# Reshaping a Helical Minibinder on the Rpo6 Subunit

The target is Rpo6, a subunit of the DNA-directed RNA polymerase, shown here as a chain of 86 residues that may be one domain of it.

Target sequence: MWPTDRLTRFEVARIVGARALQIALGAPVLVKLKKGEKFNPIELAKREFMEGIVPITVKRPLPTGEKVVIDIKKAIKNWIKEYGSL

The binder is a 93-residue minibinder built mostly from helices.

Starting binder: PSPEELARQRALAERKLRAALRGIRRQAAAGNEKRVKLEDLLQVMDAVGEVMTKTNRALQERVIRGVREAIAKHLPGFPTVAKILRWYLNFVQ

The predicted pose of the binder on its target:
């Protein structure tokens, strides 16, 4: 059973991909664009992830069929600690 | 898992993936890329993830290649969705 404070690479990619679509569809961006920065939904989503403010909830299905809610802020912190970046 | 079970898992995952991509295409064909729903994108990602976690490397590579081909064939008018899916595939591969 995977810890609820850690993310797999599939979960990370799912979070970033989902957020990138939300941003592309007009959702407010939660990070400041740098001066002259081109609007790039994927890069903005990656930055929201790295800052621990991505507004996505993750529910992980277990082999038993049960779903557990991931502690997203802790899981992102642990990802950055282990891998440094995306 | 037996060779037969792996083939069944692959066929099922590919069918789910084709259905998810058709759903995206139908939604966008009715309007524009902004009509694509988050649920449709998630279904594609979840289908890929199922293959990547439940099958061997050879099947994983074949499915990834198939998804890239499906993006090119079915999503030519949806550059944002295609970019997100290609980024996703590169990240998880």
């Amino acid at each position: 059973m995977w810890p609820t404070d850690r993310l797999t690479r599939f979960e990370v990619a799912r979070i970033v991909g989902a957020r990138a679509l939300q941003i592309a569809l007009g959702a407010p961006v939660l990070v400041k664009l740098k001066k002259g920065e081109k609007f790039n939904p994927i890069e903005l989503a990656k930055r929201e992830f790295m800052e621990g403010i991505v507004p996505i909830t993750v529910k992980r299905p277990l082999p038993t069929g049960e779903k557990v809610v991931i502690d997203i802020k802790k899981a992102i912190k642990n990802w950055i600690k282990e891998y440094g970046s995306l | 898992p037996s060779p037969e079970e792996l083939a069944r898992q692959r066929a099922l995952a590919e069918r789910k993936l084709r259905a998810a991509l058709r759903g995206i295409r139908r939604q966008a064909a009715a309007g524009n890329e902004k009509r694509v729903k988050l649920e449709d994108l998630l279904q594609v990602m979840d289908a890929v993830g199922e293959v990547m976690t439940k099958t061997n490397r050879a099947l994983q590579e074949r499915v990834i290649r198939g998804v890239r081909e499906a993006i090119a064939k079915h999503l030519p008018g949806f550059p944002t969705v295609a970019k997100i899916l290609r980024w996703y595939l590169n990240f998880v591969q």

## The site and the starting interface

The site on the target is mainly helical. One stretch, from target Arg9 to Leu25, supplies most of the surface, and it is largely nonpolar: Phe10, Val12, Ala13, Val16, Gly17, Ala18, Ala20 and Leu21 all take part. Target Arg9 and Arg14 add positive charge. Ile42 and Lys46 line another part of the site, with Trp79 and Leu86 at its margin.

The binder covers this surface with two helices. From helix 2, Leu38 and Leu41 reach target Leu21, Met45 and Asp46 meet Arg14, and Met52 and Thr53 rest against Phe10. Asp46 forms a salt bridge with Arg14. From helix 4, Ile84, Trp87, Tyr88, Phe91 and Val92 line the nonpolar stretch, and the backbone of Val92 hydrogen-bonds to target Arg9.

No laboratory binding data inform what follows; the structures and the rankings alike are computed predictions. Each round makes one edit to the current lead, the best-ranked design so far, and the edit is kept only if the predicted binding ranks higher. It is worth pausing after each edit to guess the result.

## The middle of helix 4, and a look at helix 3

Round 1 makes the edit W87F. In the starting design, binder Trp87 sits in helix 4 against target Ala13, Val16 and Ile42. The edited design ranks higher, a plain gain in predicted binding, and becomes the current lead. Phe87 keeps all three contacts and adds one with target Lys46. A likely reason is that a smaller aromatic ring suits this nonpolar patch better than the bulky indole.

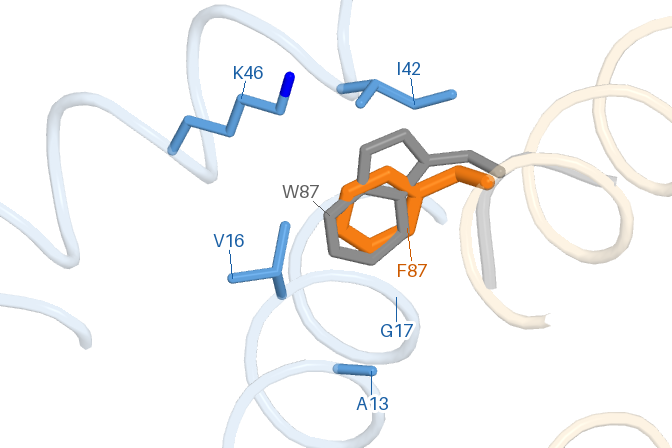
W87F beside target Ala13, Val16, Gly17, Ile42 and Lys46, with the old side chain in gray, the new one in orange and the target's residues in blue. Each close-up shows one of several predicted models, with close polar atoms joined by dashes; a bond that most other predictions lack is treated as absent in the text.

Round 2 turns to helix 3 with A58E. Binder Ala58 has no steady contact with the target, so the edit puts a larger, negatively charged side chain at a position outside the interface. The ranking stays level, and the current lead is unchanged. Glu58 makes no steady contact either, which probably explains why so large a chemical change matters so little.

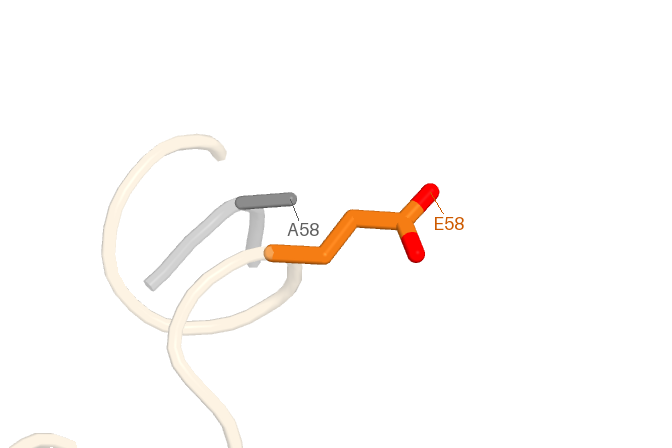
A58E on helix 3, where no target residue is close enough to be drawn.

Round 3 goes back to position 87 with F87D. Phe87 now touches target Ala13, Val16, Ile42 and Lys46, and the edit replaces its ring with a short acidic side chain. The variant ranks lower and is set aside. Asp87 keeps only Ile42, and nearby Ile84 loses Gly17, while Leu42 gains Ala18 and the backbone of Phe91 gains a hydrogen bond to Arg9. The probable cause is that a charged group is a poor partner for the nonpolar residues here, even with Lys46 close by.

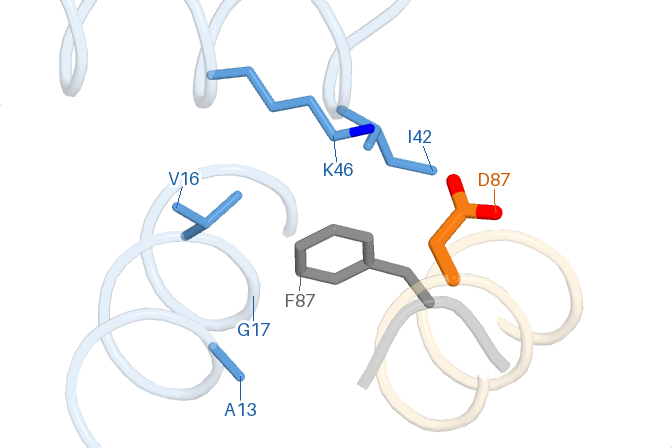
F87D beside target Ala13, Val16, Gly17, Ile42 and Lys46.

Round 4 tests I84K. Binder Ile84, also in helix 4, lies against target Gly17, Ala20, Leu21 and Ile42, an entirely nonpolar group. With lysine there, the modelled interface deteriorates sharply, and the current lead stands. The model does not settle on a trustworthy placement for the variant, so its contacts cannot be read. A long, positively charged chain among nonpolar neighbors is a reasonable suspect.

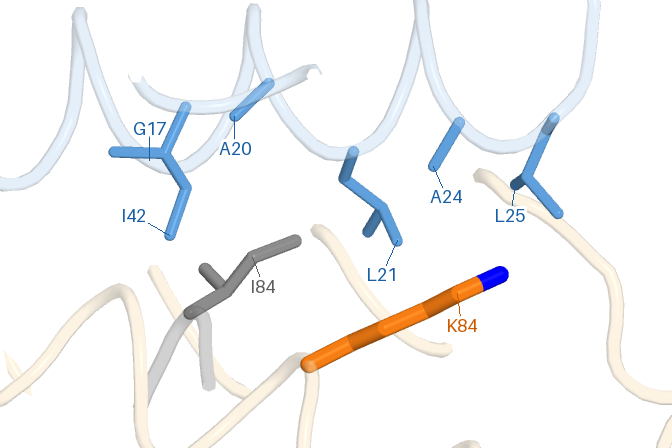
I84K beside target Gly17, Ala20, Leu21, Ala24, Leu25 and Ile42.

## The two ends of the helix 4 contact

Round 5 makes V92Y near the end of the chain. Binder Val92 touches target Phe10 with its side chain, and its backbone hydrogen-bonds to Arg9. The edit ranks lower, so valine stays. Tyr92 still meets Phe10, but the hydrogen bond to Arg9 now comes from the backbone of Phe91 instead. Met52 and Thr53 both lose Phe10, and Phe91 loses Val12. The larger tyrosine may crowd out neighbors that had shared this area.

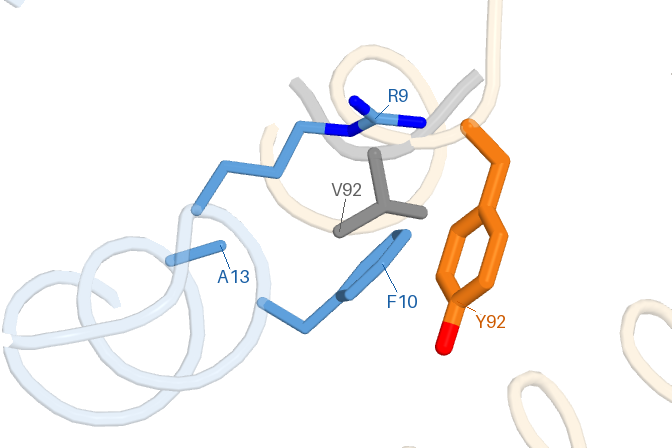
V92Y beside target Arg9, Phe10 and Ala13.

Round 6 moves to the other end of the contact with K83V. Binder Lys83 only grazes target Ile42, and the edit swaps a long charged side chain for a short nonpolar one. The result ranks far lower, and the current lead keeps its lysine. Yet Val83 makes a fuller contact with Ile42 than Lys83 did. The contacts therefore do not explain the drop, and a gain of one nonpolar contact is no guarantee of a better prediction.

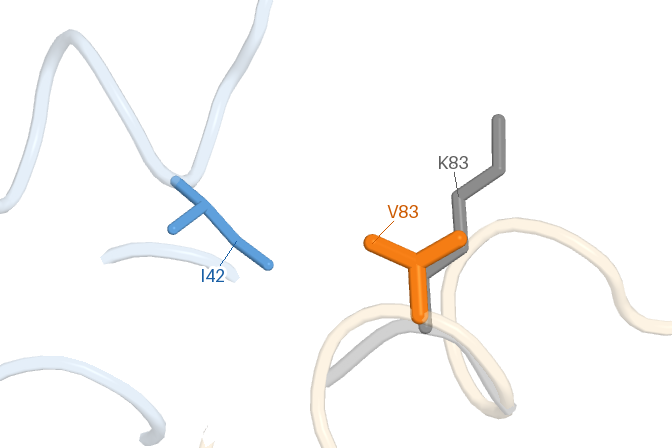
K83V beside target Ile42.

## The start of helix 2 and the loop before it

Round 7 edits helix 2 with L38M. Binder Leu38 rests on target Ala18 and Leu21, and methionine offers a longer, more flexible side chain that is still nonpolar. The modelled interface improves plainly, and the edit joins W87F in the current lead. Met38 touches the same two residues, Ala18 and Leu21, so the contacts alone do not show where the gain comes from. Methionine's flexibility may help it settle on this surface, but that remains a guess.

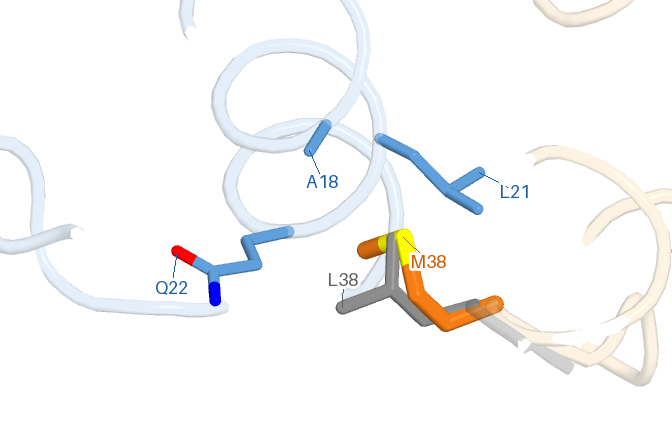
L38M beside target Ala18, Leu21 and Gln22.

Round 8 tries K34F in the loop that leads into helix 2. Binder Lys34 makes only a glancing contact with target Leu25, so an aromatic ring might seem a way to gain more. The variant ranks far lower and is dropped. Phe34 does make a firmer contact with Leu25, but the prediction does not reward it. Exchanging a charged loop residue for a large nonpolar one may cost more than the contact returns.

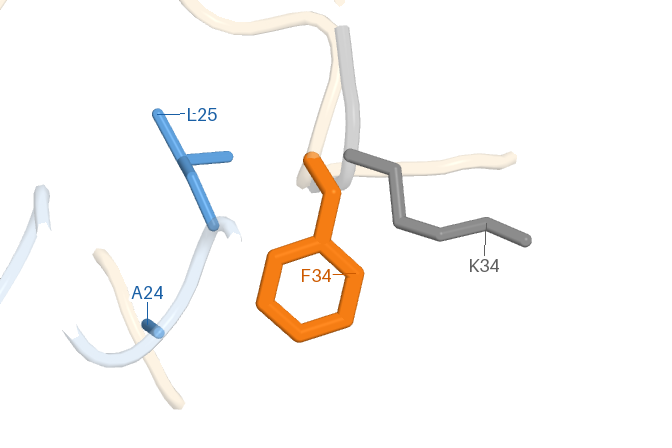
K34F beside target Ala24 and Leu25.

Round 9 edits the neighboring loop residue with E33F. Binder Glu33 also has no more than a slight contact with target Leu25. Phenylalanine here ranks far lower, leaving the current lead as it was. Phe33 finds no steady contact of its own, and the changes reach further: Met38 gains Gln22 and Leu25, Leu42 gains Ala18, Phe87 loses Ala13, and the backbone of Val92 loses its hydrogen bond to Arg9. Losing the acidic group may matter, although the direct contacts do not show how.

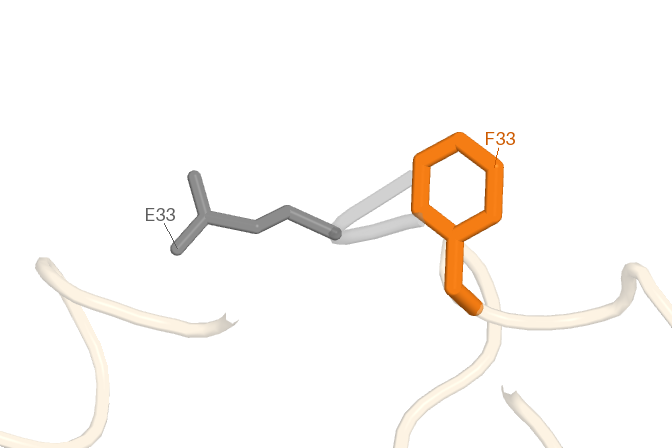
E33F, with the old binder laid onto the new pose and no target residue close enough to be drawn.

## Helix 4 against the nonpolar stretch

Round 10 makes a small edit, Y88F, which removes only a hydroxyl group. Binder Tyr88 touches target Ala13 and Arg14. Despite its modest size, the change ranks far lower, and tyrosine is kept. Phe88 holds Ala13 and picks up Phe10 but gives up Arg14, while Met52 and Thr53 lose Phe10 and Phe87 loses Ala13. Met38 gains Gln22. The polar hydroxyl probably suits the surroundings of this charged arginine better than a bare ring does.

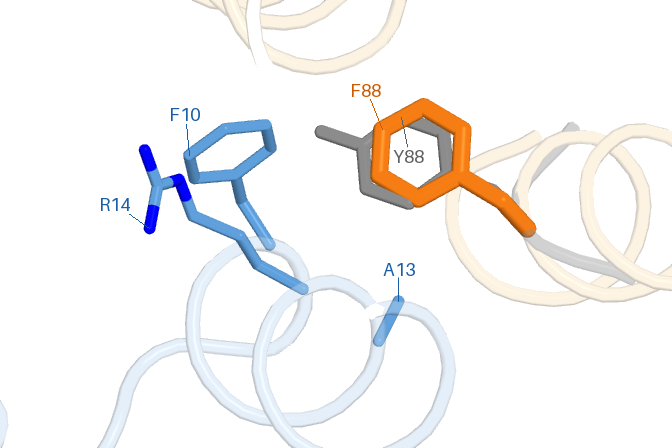
Y88F beside target Phe10, Ala13 and Arg14.

Round 11 repeats I84K, this time in a lead that carries Met38 as well as Phe87. Ile84 still lies against target Gly17, Ala20, Leu21 and Ile42. Lysine again ranks far lower, so the change at position 38 does not rescue it. As before, the variant has no placement reliable enough to read contacts from. The same inference holds: a positive charge fits badly among nonpolar residues.

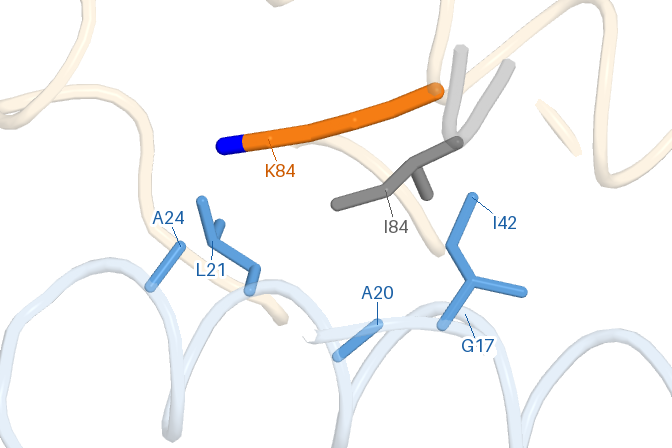
I84K laid onto the earlier design's pose, beside target Gly17, Ala20, Leu21, Ala24 and Ile42.

Round 12 keeps position 84 nonpolar with I84F, replacing the branched Ile84 and its four contacts with an aromatic ring. This edit, too, ranks far lower, and isoleucine remains. Here again the model gives no dependable pose. Since phenylalanine carries no charge, polarity cannot be the whole story at this position; the ring's greater bulk is a plausible problem.

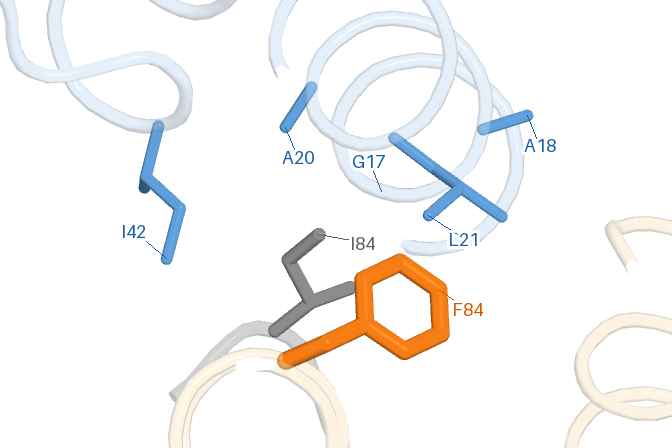
I84F beside target Gly17, Ala18, Ala20, Leu21 and Ile42.

Round 13 returns to the lysine that grazes target Ile42, now with K83P. Proline usually sits awkwardly within a helix, which makes this a striking edit on paper. The ranking hardly moves, and the current lead is retained. Pro83 grazes Ile42 much as Lys83 did. Nearby, Thr80 gains Ala24 and Pro41, while Phe87 loses Ile42 and Tyr88 loses Arg14. These gains and losses may offset each other. Because proline also removes the lysine's charge, losing that charge does not by itself explain valine's poor showing.

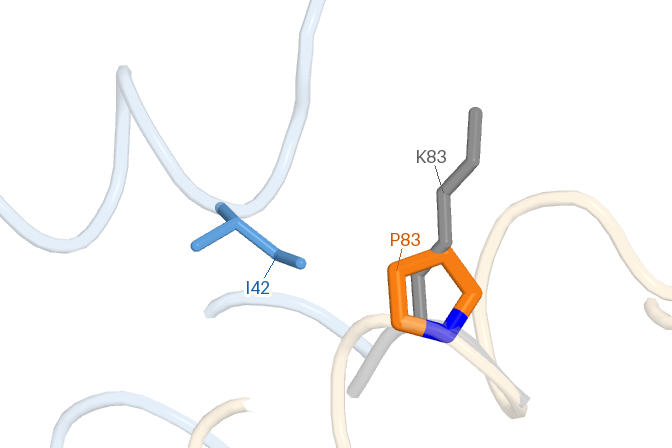
K83P beside target Ile42.

Round 14 makes F91Y, adding a hydroxyl to a ring with many partners. Binder Phe91 touches target Arg9, Val12, Ala13, Trp79 and Leu86. The prediction comes out level, so phenylalanine stays by default. Tyr91 keeps every contact except Trp79. With the aromatic ring preserved, most of the interaction probably survives the added polar group.

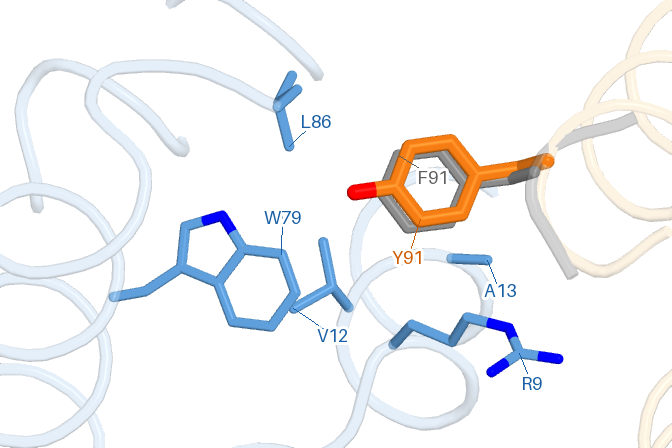
F91Y beside target Arg9, Val12, Ala13, Trp79 and Leu86.

## Along helix 2, and the loop once more

Round 15 brings M45F to the middle of helix 2, where binder Met45 touches target Arg14 in the current lead. The exchange makes no real difference to the ranking, and methionine is kept. Phe45 holds Arg14 and also reaches Gly17. Both side chains are large and nonpolar, which may be why the model treats them as near equals.

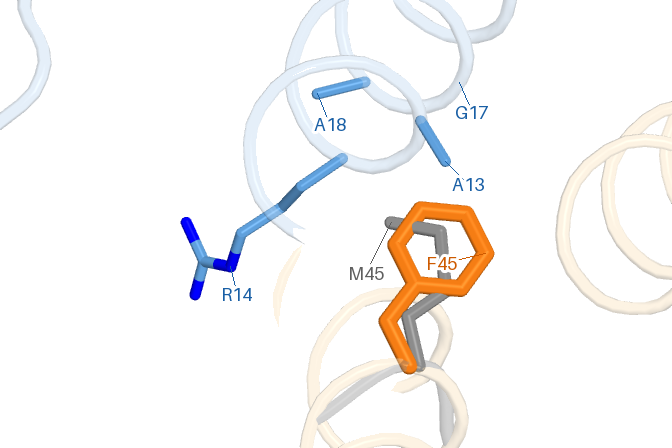
M45F beside target Ala13, Arg14, Gly17 and Ala18.

Round 16 tests the loop again with E33R, reversing the charge of a residue that only skims target Leu25. The variant ranks far lower, and glutamate stays in the lead. Arg33 makes no steady contact, and the one listed change elsewhere is that Met38 gains Gln22. Phenylalanine and arginine differ greatly but both remove the negative charge, so that charge may be what matters. The contacts cannot confirm it.

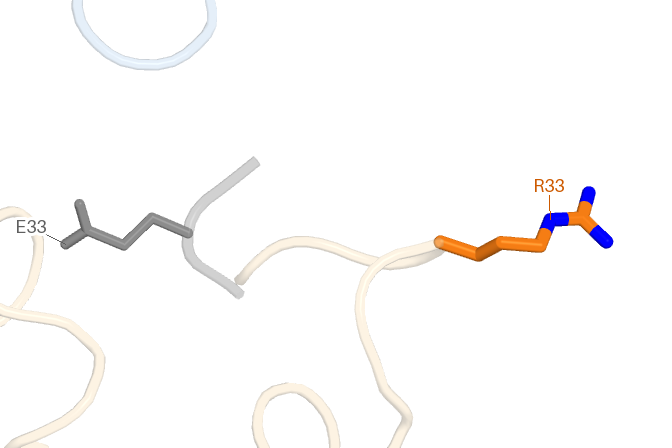
E33R, with the old binder laid onto the new pose and no target residue close enough to be drawn.

Round 17 makes M52Q further along helix 2. Binder Met52 rests on target Phe10, and glutamine is similar in length but polar. The two rank about equally, so the current lead does not change. Gln52 keeps the contact with Phe10, which probably accounts for the tolerance.

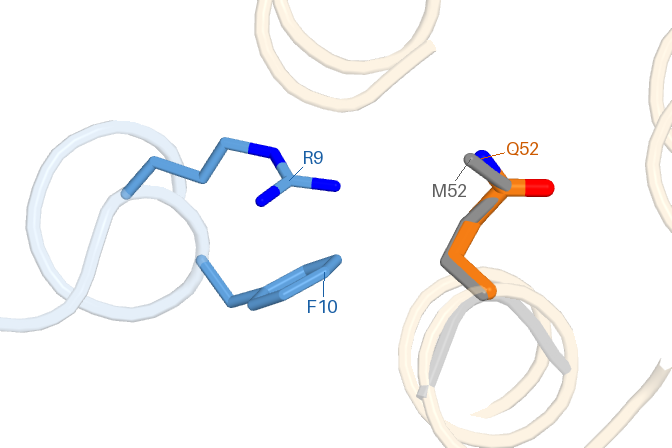
M52Q beside target Arg9 and Phe10.

## Position 87 once more

Round 18 makes F87L, which keeps the side chain nonpolar but takes away the ring. Phe87 touches target Ala13, Val16, Ile42 and Lys46. Leucine ranks far lower and is not carried forward. Leu87 holds only Val16; Lys83 gains Ile42, and Phe91 loses its contact with Arg9 while its backbone gains a hydrogen bond to that same residue. The smaller side chain without a ring probably fills this patch less well.

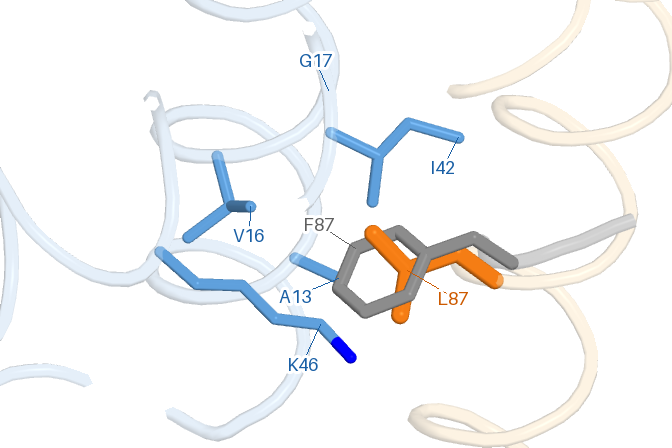
F87L beside target Ala13, Val16, Gly17, Ile42 and Lys46.

## The final design

The best-ranked design carries two edits, W87F and L38M, and its predicted binding ranks far better than that of the starting binder. The model is confident in its interface.

Final binder: PSPEELARQRALAERKLRAALRGIRRQAAAGNEKRVKMEDLLQVMDAVGEVMTKTNRALQERVIRGVREAIAKHLPGFPTVAKILRFYLNFVQ

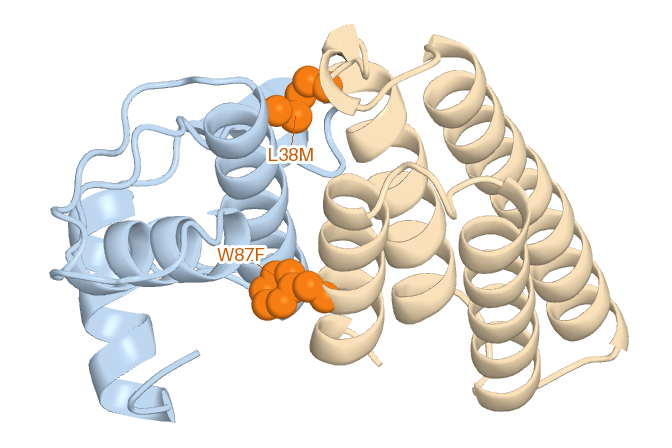
The whole final complex, with the target in pale blue, the binder in pale orange and the side chains that differ from the start as orange spheres.

## What this target wants from a binder

The predictions favor a binder that lays two helices along the nonpolar stretch from target Arg9 to Leu25, with helix 4 also reaching Ile42 and Lys46.

Position 87 calls for a mid-sized aromatic side chain. Phenylalanine ranks above tryptophan, while aspartate and leucine both fall behind, so neither charge nor a simple nonpolar chain is enough. Position 84 is stricter still: isoleucine is favored over both lysine and phenylalanine, which argues against charge and probably against extra bulk. At position 88, tyrosine is preferred to phenylalanine, so its hydroxyl is worth keeping beside Arg14. Position 91 needs an aromatic ring as far as tested, with or without a hydroxyl, and position 92 favors valine over the larger tyrosine.

On helix 2, methionine is predicted to be better than leucine at position 38, though the contacts do not say why. Position 45 accepts methionine or phenylalanine, and position 52 accepts methionine or glutamine. Leu41, Leu42, Asp46 and Thr53 also contribute contacts, including the Asp46 salt bridge with Arg14, but no edit tests them.

The margins deserve care. Glu33 and Lys34 barely meet the target, yet every replacement tried there ranks far lower. At position 83, valine does badly and proline does not, for reasons that remain unclear. The safest reading is to avoid adding nonpolar side chains at the edge merely to gain a contact, and to avoid placing charge or excess bulk where the surface is nonpolar and closely packed.